The target is a nuclear transport factor 2 family protein: MLKQEVLDAALARADALRRRDGEQLRRLLHPQFRWVSHKGDHFDRDSYLKSNTEGQNTWHAQILEEPEITILGTAAVLTCTVKDDVSNSAGRRHYRMPMTQVWVHEGTWKLVAGHAGPLIESP

The starting binder is a nanobody, numbered sequentially along its chain: QLQLVESGGGLVQAGGSLRLSCTASGSDYSMGWFRQGPGKEREFVAYILHYDGGTYYADSVKGRFTISRDNAKNTLYLQMNSLKSEDTAVYYCAAYDSGSHSRWVWGKGTRVTVSS

Here is the predicted structure of the unmutated complex.
Amino acid sequence: MLKQEVLDAALARADALRRRDGEQLRRLLHPQFRWVSHKGDHFDRDSYLKSNTEGQNTWHAQILEEPEITILGTAAVLTCTVKDDVSNSAGRRHYRMPMTQVWVHEGTWKLVAGHAGPLIESP
Amino acid sequence: QLQLVESGGGLVQAGGSLRLSCTASGSDYSMGWFRQGPGKEREFVAYILHYDGGTYYADSVKGRFTISRDNAKNTLYLQMNSLKSEDTAVYYCAAYDSGSHSRWVWGKGTRVTVSS
């Protein structure tokens, strides 16, 4: 059941990215949230929210393939391959990459850290 | 061991409706529907979350398809209305097995053909 709750939160995050739902993203992100993108860019909670609600990227879909979840006390580690369908000013792109997400339970599950990349499908 | 059996596929005229069912061998899973059209990759259709029953839809089906479940029967449904030729696909049920090696488990699929 805890793994199901973490998966639900991770799916909610992917949907919130697609909808540019800043309120839902804020609810899912821990105050100390840190993210590293496949380009090596670093985000905290505020910069991540701004980038994904006001930025150039339009998320059409993010599908979590083969999500594996390990529960460690009040923390959870989710590993998967994501399949992203994203547009920006340079056009629409389809990416596949490994992703690791660290969730903590503080009343609800909150994403505290994540890292995406590198891209799997090169040239 | 989690097993999923889809049913309800068939031939239907454009504009028509169809309801798919997926019976799981257990309960307490986040579940979803995916589909694979001719010559295409498998794509997301809809999720229904275990915890709060929240639902999410692909943009291509939102407003036309409804995902639901009957927990007493361990059965997931996909009500498909206003069907279009581009909805032609094999539809797969998926459930997240949260055992020691957690992963999505897939059914064998049920074929839906929408004729014009």
């Amino acid at each position: 059941m805890l793994k199901q709750e973490v998966l639900d939160a991770a799916l909610a995050r992917a949907d919130a990215l697609r909808r540019r739902d800043g309120e839902q993203l804020r609810r899912l992100l821990h105050p100390q949230f840190r993210w590293v993108s496949h380009k090596g860019d670093h985000f905290d909670r505020d910069s991540y929210l701004k980038s994904n609600t006001e930025g150039q990227n339009t998320w059409h879909a993010q599908i979590l393939e083969e999500p594996e979840i390990t529960i460690l006390g009040t923390a959870a580690v989710l590993t998967c391959t994501v399949k992203d369908d994203v547009s920006n000013s340079a056009g629409r792109r389809h990416y596949r990459m490994p992703m690791t997400q660290v969730w903590v339970h503080e009343g609800t599950w909150k994403l505290v850290a994540g890292h995406a990349g590198p891209l799997i499908e090169s040239p | 061991q989690l097993q999923l059996v889809e049913s309800g596929g068939g031939l239907v005229q454009a504009g028509g409706s169809l309801r798919l069912s997926c019976t799981a061998s257990g309960s307490d899973y986040s579940m979803g529907w995916f589909r694979q059209g001719p010559g295409k990759e498998r794509e997301f259709v809809a999720y229904i979350l275990h915890y709060d029953g929240g639902t999410y839809y692909a943009d291509s089906v939102k407003g036309r398809f409804t995902i639901s479940r009957d927990n007493a029967k361990n059965t997931l449904y996909l009500q498909m209305n206003s069907l279009k030729s581009e909805d032609t696909a094999v539809y797969y049920c998926a459930a997240y097995d949260s055992g020691s090696h957690s992963r999505w488990v897939w059914g064998k699929g049920t074929r839906v053909t929408v004729s014009s």

None of these binders was made or tested; all structures and binding outcomes are predictions.

Is binding lost with proline in place of the binder's Tyr29 and valine in place of Gly99? Tyr29 only grazes target Gln4, while Gly99's backbone hydrogen-bonds to target Lys3.

Yes, predicted binding declines sharply, and no reliable bound structure emerges. Both changes restrict the backbone, which may distort the binding loops. The starting design remains the incumbent, the best so far and the basis for the next design.

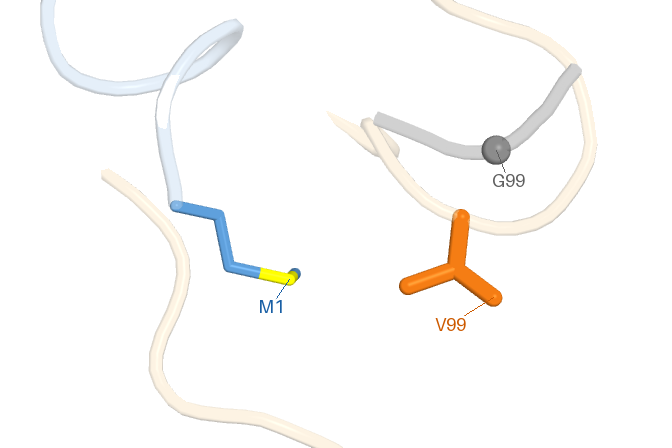
Valine in place of Gly99 with target Met1, the old side chain in gray, the new in orange and the target in blue. Each close-up shows one of several predicted models, with close polar atoms joined by dashes; the text goes by what most predictions agree on, which may be fewer bonds.

Is it correct to say that the design with isoleucine in place of both Leu49 and Tyr96 outperforms the incumbent? Leu49 rests on target Asp8 and Leu11. Tyr96 lies against target Leu7, Pro67 and Ile69, and hydrogen-bonds to Gln4 and the backbone of Pro67.

No, it is predicted to underperform badly, and its placement is uncertain. Isoleucine lacks tyrosine's reach and hydroxyl, a plausible cause, though either change could be responsible.

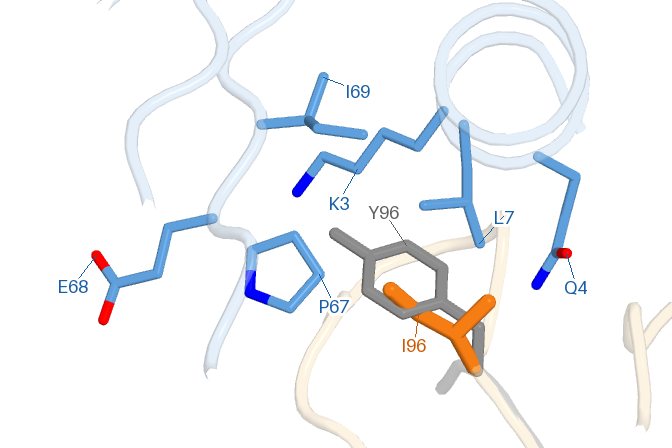
Isoleucine in place of Tyr96, overlaid on the earlier pose beside target Leu7, Pro67 and Ile69.

Does serine in place of Asp28, with threonine in place of Ser102, improve binding, or is it a liability? Asp28 brushes target Gln4, and Ser102 hydrogen-bonds to the backbone of target Ile69.

The pair is a serious predicted liability, leaving no dependable model of the complex. Threonine keeps a hydroxyl, but its extra methyl may crowd the approach to the target's backbone.

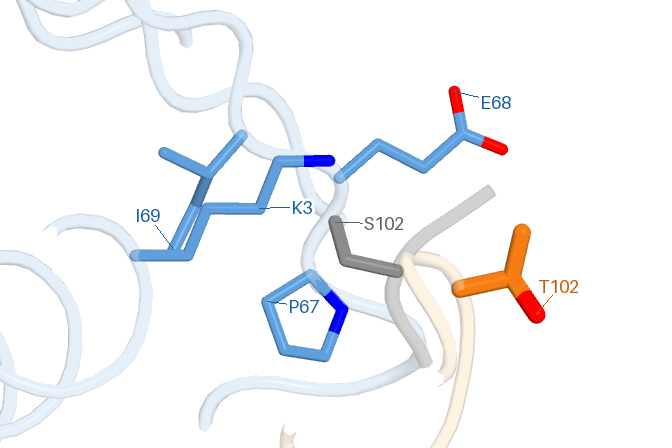
Threonine in place of Ser102, with target Pro67, Glu68 and Ile69.

Do arginine in place of Tyr56 and leucine in place of Arg103 render the binder less effective? Tyr56 covers Ala12 and Asp15 on the target's helix, whereas Arg103 scarcely reaches target Pro67.

Yes, far less effective in the prediction, with no clear binding position. Arginine might seem a natural partner for Asp15, but this patch may prefer a flat ring to a flexible, charged chain.

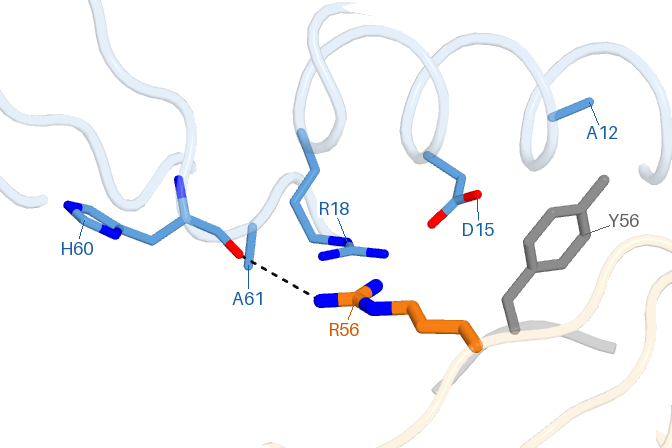
Arginine in place of Tyr56, with target Ala12, Asp15 and Arg18.

Do histidine in place of Tyr56 and valine in place of Ser102 make the nanobody bind better? The tyrosine sits on target Ala12 and Asp15, and the serine hydrogen-bonds to the target's backbone at Ile69.

No, it is expected to bind much worse, and its contacts cannot be assigned. Valine has no hydroxyl, and histidine is smaller and more polar than tyrosine, so both sites may suffer.

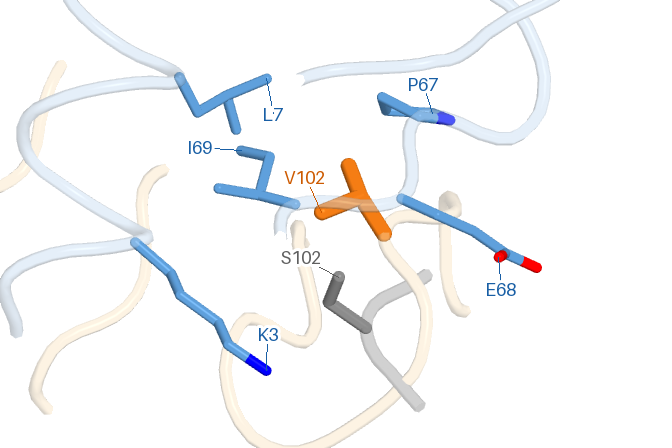
Valine in place of Ser102, superimposed on the earlier pose near target Glu68 and Ile69.

Is binding lost with arginine in place of Asp28 and asparagine in place of Tyr56? Asp28 hardly meets target Gln4, while Tyr56 leans on target Ala12 and Asp15.

Yes, computed binding falls steeply, with no convincing docked arrangement. Asparagine probably covers too little of the helix, although the charge reversal at binder position 28 could also matter.

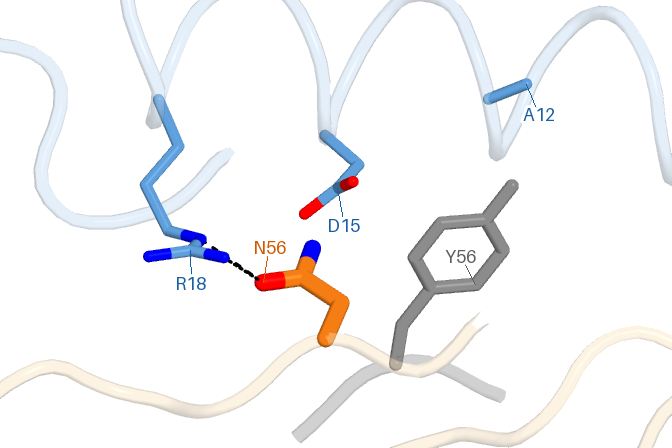
Asparagine in place of Tyr56, with target Ala12, Asp15 and Arg18.

Is it correct to say that the design with arginine in place of His50 and proline in place of Ser100 outperforms the incumbent? His50 lies against target Gln4, its backbone hydrogen-bonding to Asp8. Ser100 just skims target Lys3.

No, it underperforms by a wide predicted margin and cannot be placed reliably. Arginine may pack less neatly than a ring, or proline may bend its loop unfavorably.

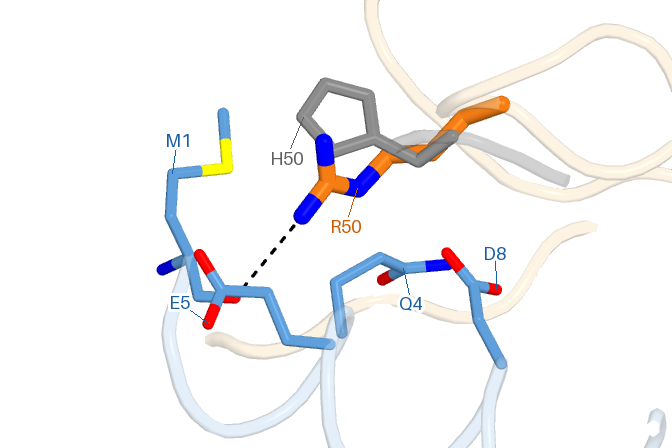
Arginine in place of His50, with target Met1, Gln4, Glu5 and Asp8.

Does tyrosine in place of Ser30, with asparagine in place of Leu49, improve binding, or is it a liability? Ser30 hydrogen-bonds to target Gln4 and Asp8, and Leu49 presses against target Asp8 and Leu11.

It is a major liability in the model, which finds no trustworthy fit. Tyrosine may be too bulky so near the helix, and asparagine is probably a poor partner for hydrophobic Leu11.

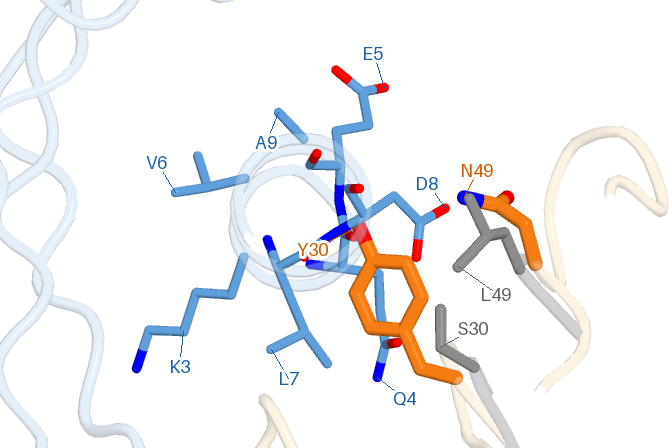
Tyrosine in place of Ser30 and asparagine in place of Leu49, overlaid on the earlier pose by target Gln4, Leu7 and Asp8.

Do glutamine in place of Ser30 and serine in place of Arg103 render the binder less effective? Ser30 bridges target Gln4 and Asp8 with hydrogen bonds, while Arg103 makes only glancing contact with target Pro67.

Yes, it is predicted to be much less effective, with its bound position unresolved. Glutamine can hydrogen-bond too, but may be too long for the space serine occupies.

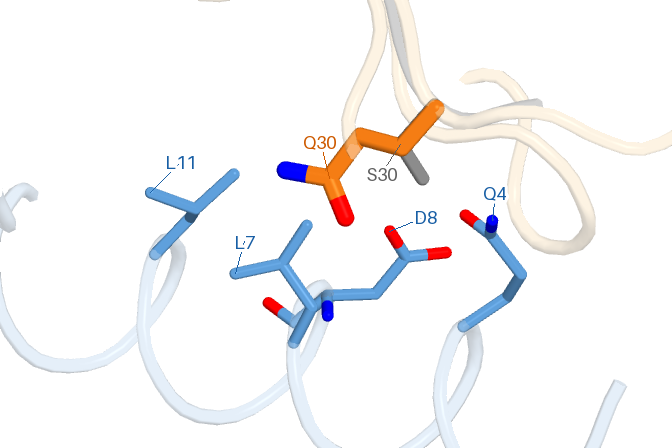
Glutamine in place of Ser30, set onto the earlier pose with target Gln4, Leu7, Asp8 and Leu11.

Do tryptophan in place of His50 and phenylalanine in place of Tyr56 make the nanobody bind better? His50 contacts target Gln4 and, through its backbone, Asp8. Tyr56 lies over target Ala12 and Asp15.

Yes, predicted binding goes up, and this design becomes the incumbent. Trp50 keeps histidine's contacts and extends onto target Met1 and Glu5, while Phe56 covers the same residues as tyrosine. The broader ring at 50 may help and the hydroxyl at 56 seems dispensable, but neither change is tried alone.

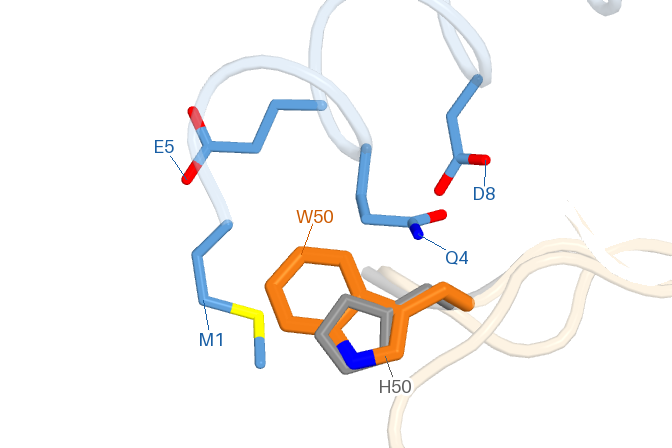
Tryptophan in place of His50, with target Met1, Gln4, Glu5 and Asp8.

Is binding lost with tryptophan in place of Tyr47 and methionine in place of Tyr96? Tyr47 rests on target Leu11. Tyr96 spans target Leu7, Pro67 and Ile69, with hydrogen bonds to Gln4 and Pro67.

Yes, modelled binding drops heavily, and no credible complex results. Flexible methionine may replace a rigid ring poorly, and tryptophan may crowd Leu11.

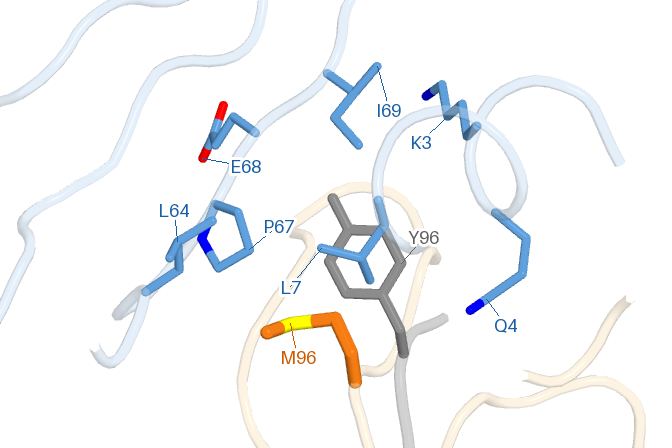
Methionine in place of Tyr96, with target Gln4, Leu7, Pro67 and Ile69.

Is it correct to say that the design with tryptophan in place of Tyr47 and phenylalanine in place of Tyr96 outperforms the incumbent? Tyr47 meets target Leu11, while Tyr96 adds to its packing a hydrogen bond to the backbone of target Pro67.

No, it is predicted to fall far short, again without a dependable structure. Keeping a ring at 96 does not rescue the pair, so the missing hydroxyl, the shared Trp47 or both may be at fault.

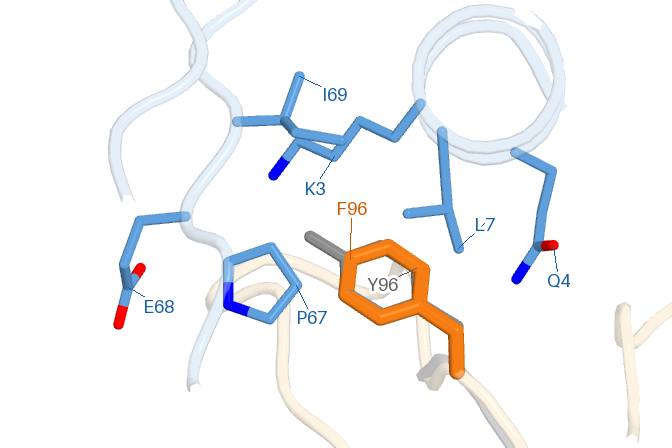
Phenylalanine in place of Tyr96, with target Leu7, Pro67 and Ile69.

Does asparagine in place of Trp50, with valine in place of Phe56, improve binding, or is it a liability? Trp50 covers target Met1, Gln4 and Glu5, its backbone bonding to Asp8. Phe56 covers target Ala12 and Asp15.

It is a severe computed liability, and the binder's location is uncertain. Replacing both rings with small side chains probably removes too much contact along the helix.

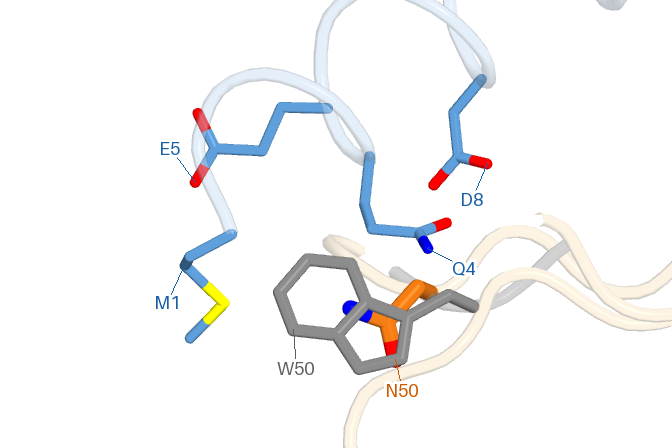
Asparagine in place of Trp50, with target Met1, Gln4, Glu5 and Asp8.

Do serine in place of Tyr51 and lysine in place of Gly54 render the binder less effective? Tyr51's backbone hydrogen-bonds to target Asp8, and Gly54 has no lasting contact with the target.

No, it is predicted to be far more effective, and both changes join the incumbent. Ser51 keeps the backbone bond, nestles against Asp8 and adds a side-chain hydrogen bond to it. Lys54 finds no consistent partner, and binder His101 loses its hydrogen bond to target Glu68. A short hydroxyl side chain likely suits Asp8's carboxylate, though lysine could contribute in ways the contacts do not show.

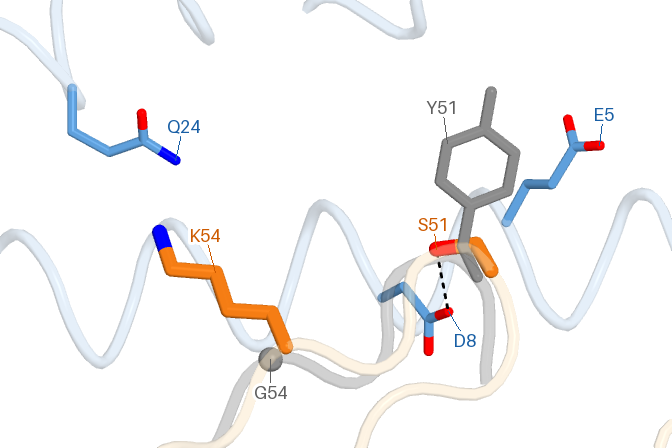
Serine in place of Tyr51 and lysine in place of Gly54, with target Glu5, Asp8 and Gln24.

Do asparagine in place of Ser98 and aspartate in place of Ser102 make the nanobody bind better? Ser98 sits against target Lys3 and Gln4, and Ser102 hydrogen-bonds to the backbone of target Ile69.

No, predicted binding is much worse. Asp102 forms a salt bridge with target Lys3 and lies against Glu68, but gives up the Ile69 bond, while Asn98 retains only Lys3. Backbone hydrogen bonds from binder Trp50 to target Asp8 and from binder Gly99 to target Lys3 also vanish. The salt bridge apparently cannot repay these losses.

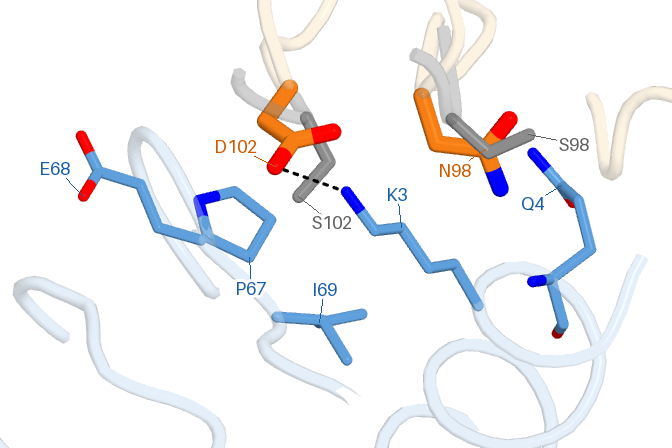
Aspartate in place of Ser102 and asparagine in place of Ser98, with target Lys3, Gln4, Glu68 and Ile69.

Is binding lost with asparagine in place of Asp28 and tyrosine in place of Trp104? Asp28 lightly brushes target Met1 and Gln4, while Trp104 lies across target Leu7 and Pro67.

Yes, predicted binding declines greatly. Asn28 only grazes Gln4, and Tyr104 reaches Pro67 but not Leu7. Binder Tyr96 gains packing against target Gln4, yet binder Gly99 loses its bond to target Lys3. The smaller ring at 104 may be unable to span this hydrophobic patch.

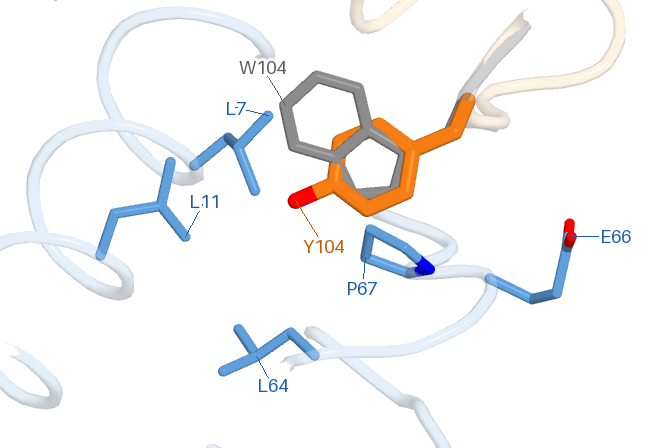
Tyrosine in place of Trp104, with target Leu7, Leu64 and Pro67.

Is it correct to say that the design with threonine in place of Ser30 and proline in place of His101 outperforms the incumbent? Ser30 hydrogen-bonds to target Gln4 and Asp8, and His101 now scarcely meets target Glu68.

Yes, it is predicted to outperform the incumbent, and both changes are kept. Thr30 gives up the side-chain bond to Gln4, retains the backbone one and the bond to Asp8, and gains contact with target Leu7. Pro101 settles against Glu68. Binder Phe34 and Ser98 stop packing against target Ile63 and Gln4, respectively. Threonine's methyl and proline's ring may each tighten the fit, but their shares cannot be separated.

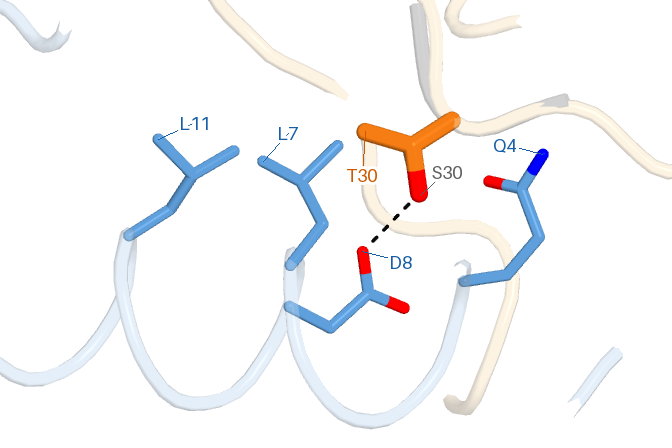
Threonine in place of Ser30, with target Gln4, Leu7, Asp8 and Leu11.

Which design ranks highest overall?

It carries Thr30, Trp50, Ser51, Lys54, Phe56 and Pro101, has a confidently modelled interface, and is predicted to bind far better than the start: QLQLVESGGGLVQAGGSLRLSCTASGSDYTMGWFRQGPGKEREFVAYILWSDGKTFYADSVKGRFTISRDNAKNTLYLQMNSLKSEDTAVYYCAAYDSGSPSRWVWGKGTRVTVSS

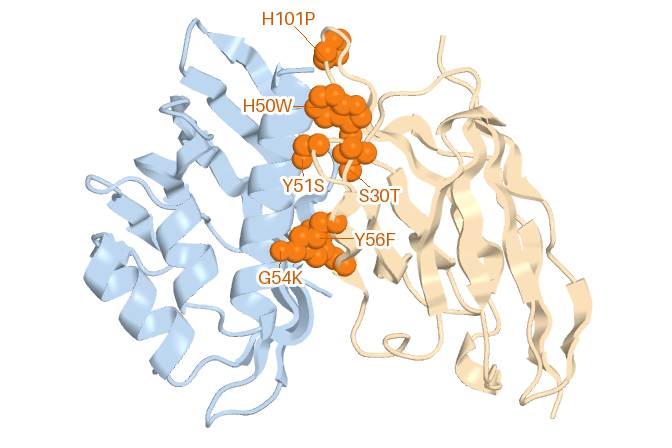
The whole final complex, with the target pale blue, the binder pale orange and side chains that differ from the start as orange spheres.

What does this target want from a binder?

Along the target's helix, the predictions favor small hydroxyl side chains at binder positions 30 and 51 to hydrogen-bond with target Asp8. Around them they favor hydrophobic cover: tryptophan at 50 over target Met1 and Gln4, Tyr47 and Leu49 on target Leu11, and phenylalanine at 56 over target Leu11, Ala12 and Asp15.

Between target Leu7 and Pro67, they favor keeping the binder's large aromatics, Tyr96 and Trp104. Nearby, compact residues fare best: Ser98 and Gly99 at target Lys3, Pro101 at target Glu68, and Ser102 at the backbone of target Ile69. Binder Glu41 and Asp59 form modelled salt bridges with target Lys83 and Arg18, and binder Phe44 rests on target Ile63, though none of these is varied.

The predictions disfavor designs with long or bulky residues at 30, smaller rings or none at 96 and 104, polar or small replacements at 50 and 56, or substitutes for Tyr47, Leu49, Gly99 or Ser102. Because the changes all come in pairs, each single-position preference remains an inference.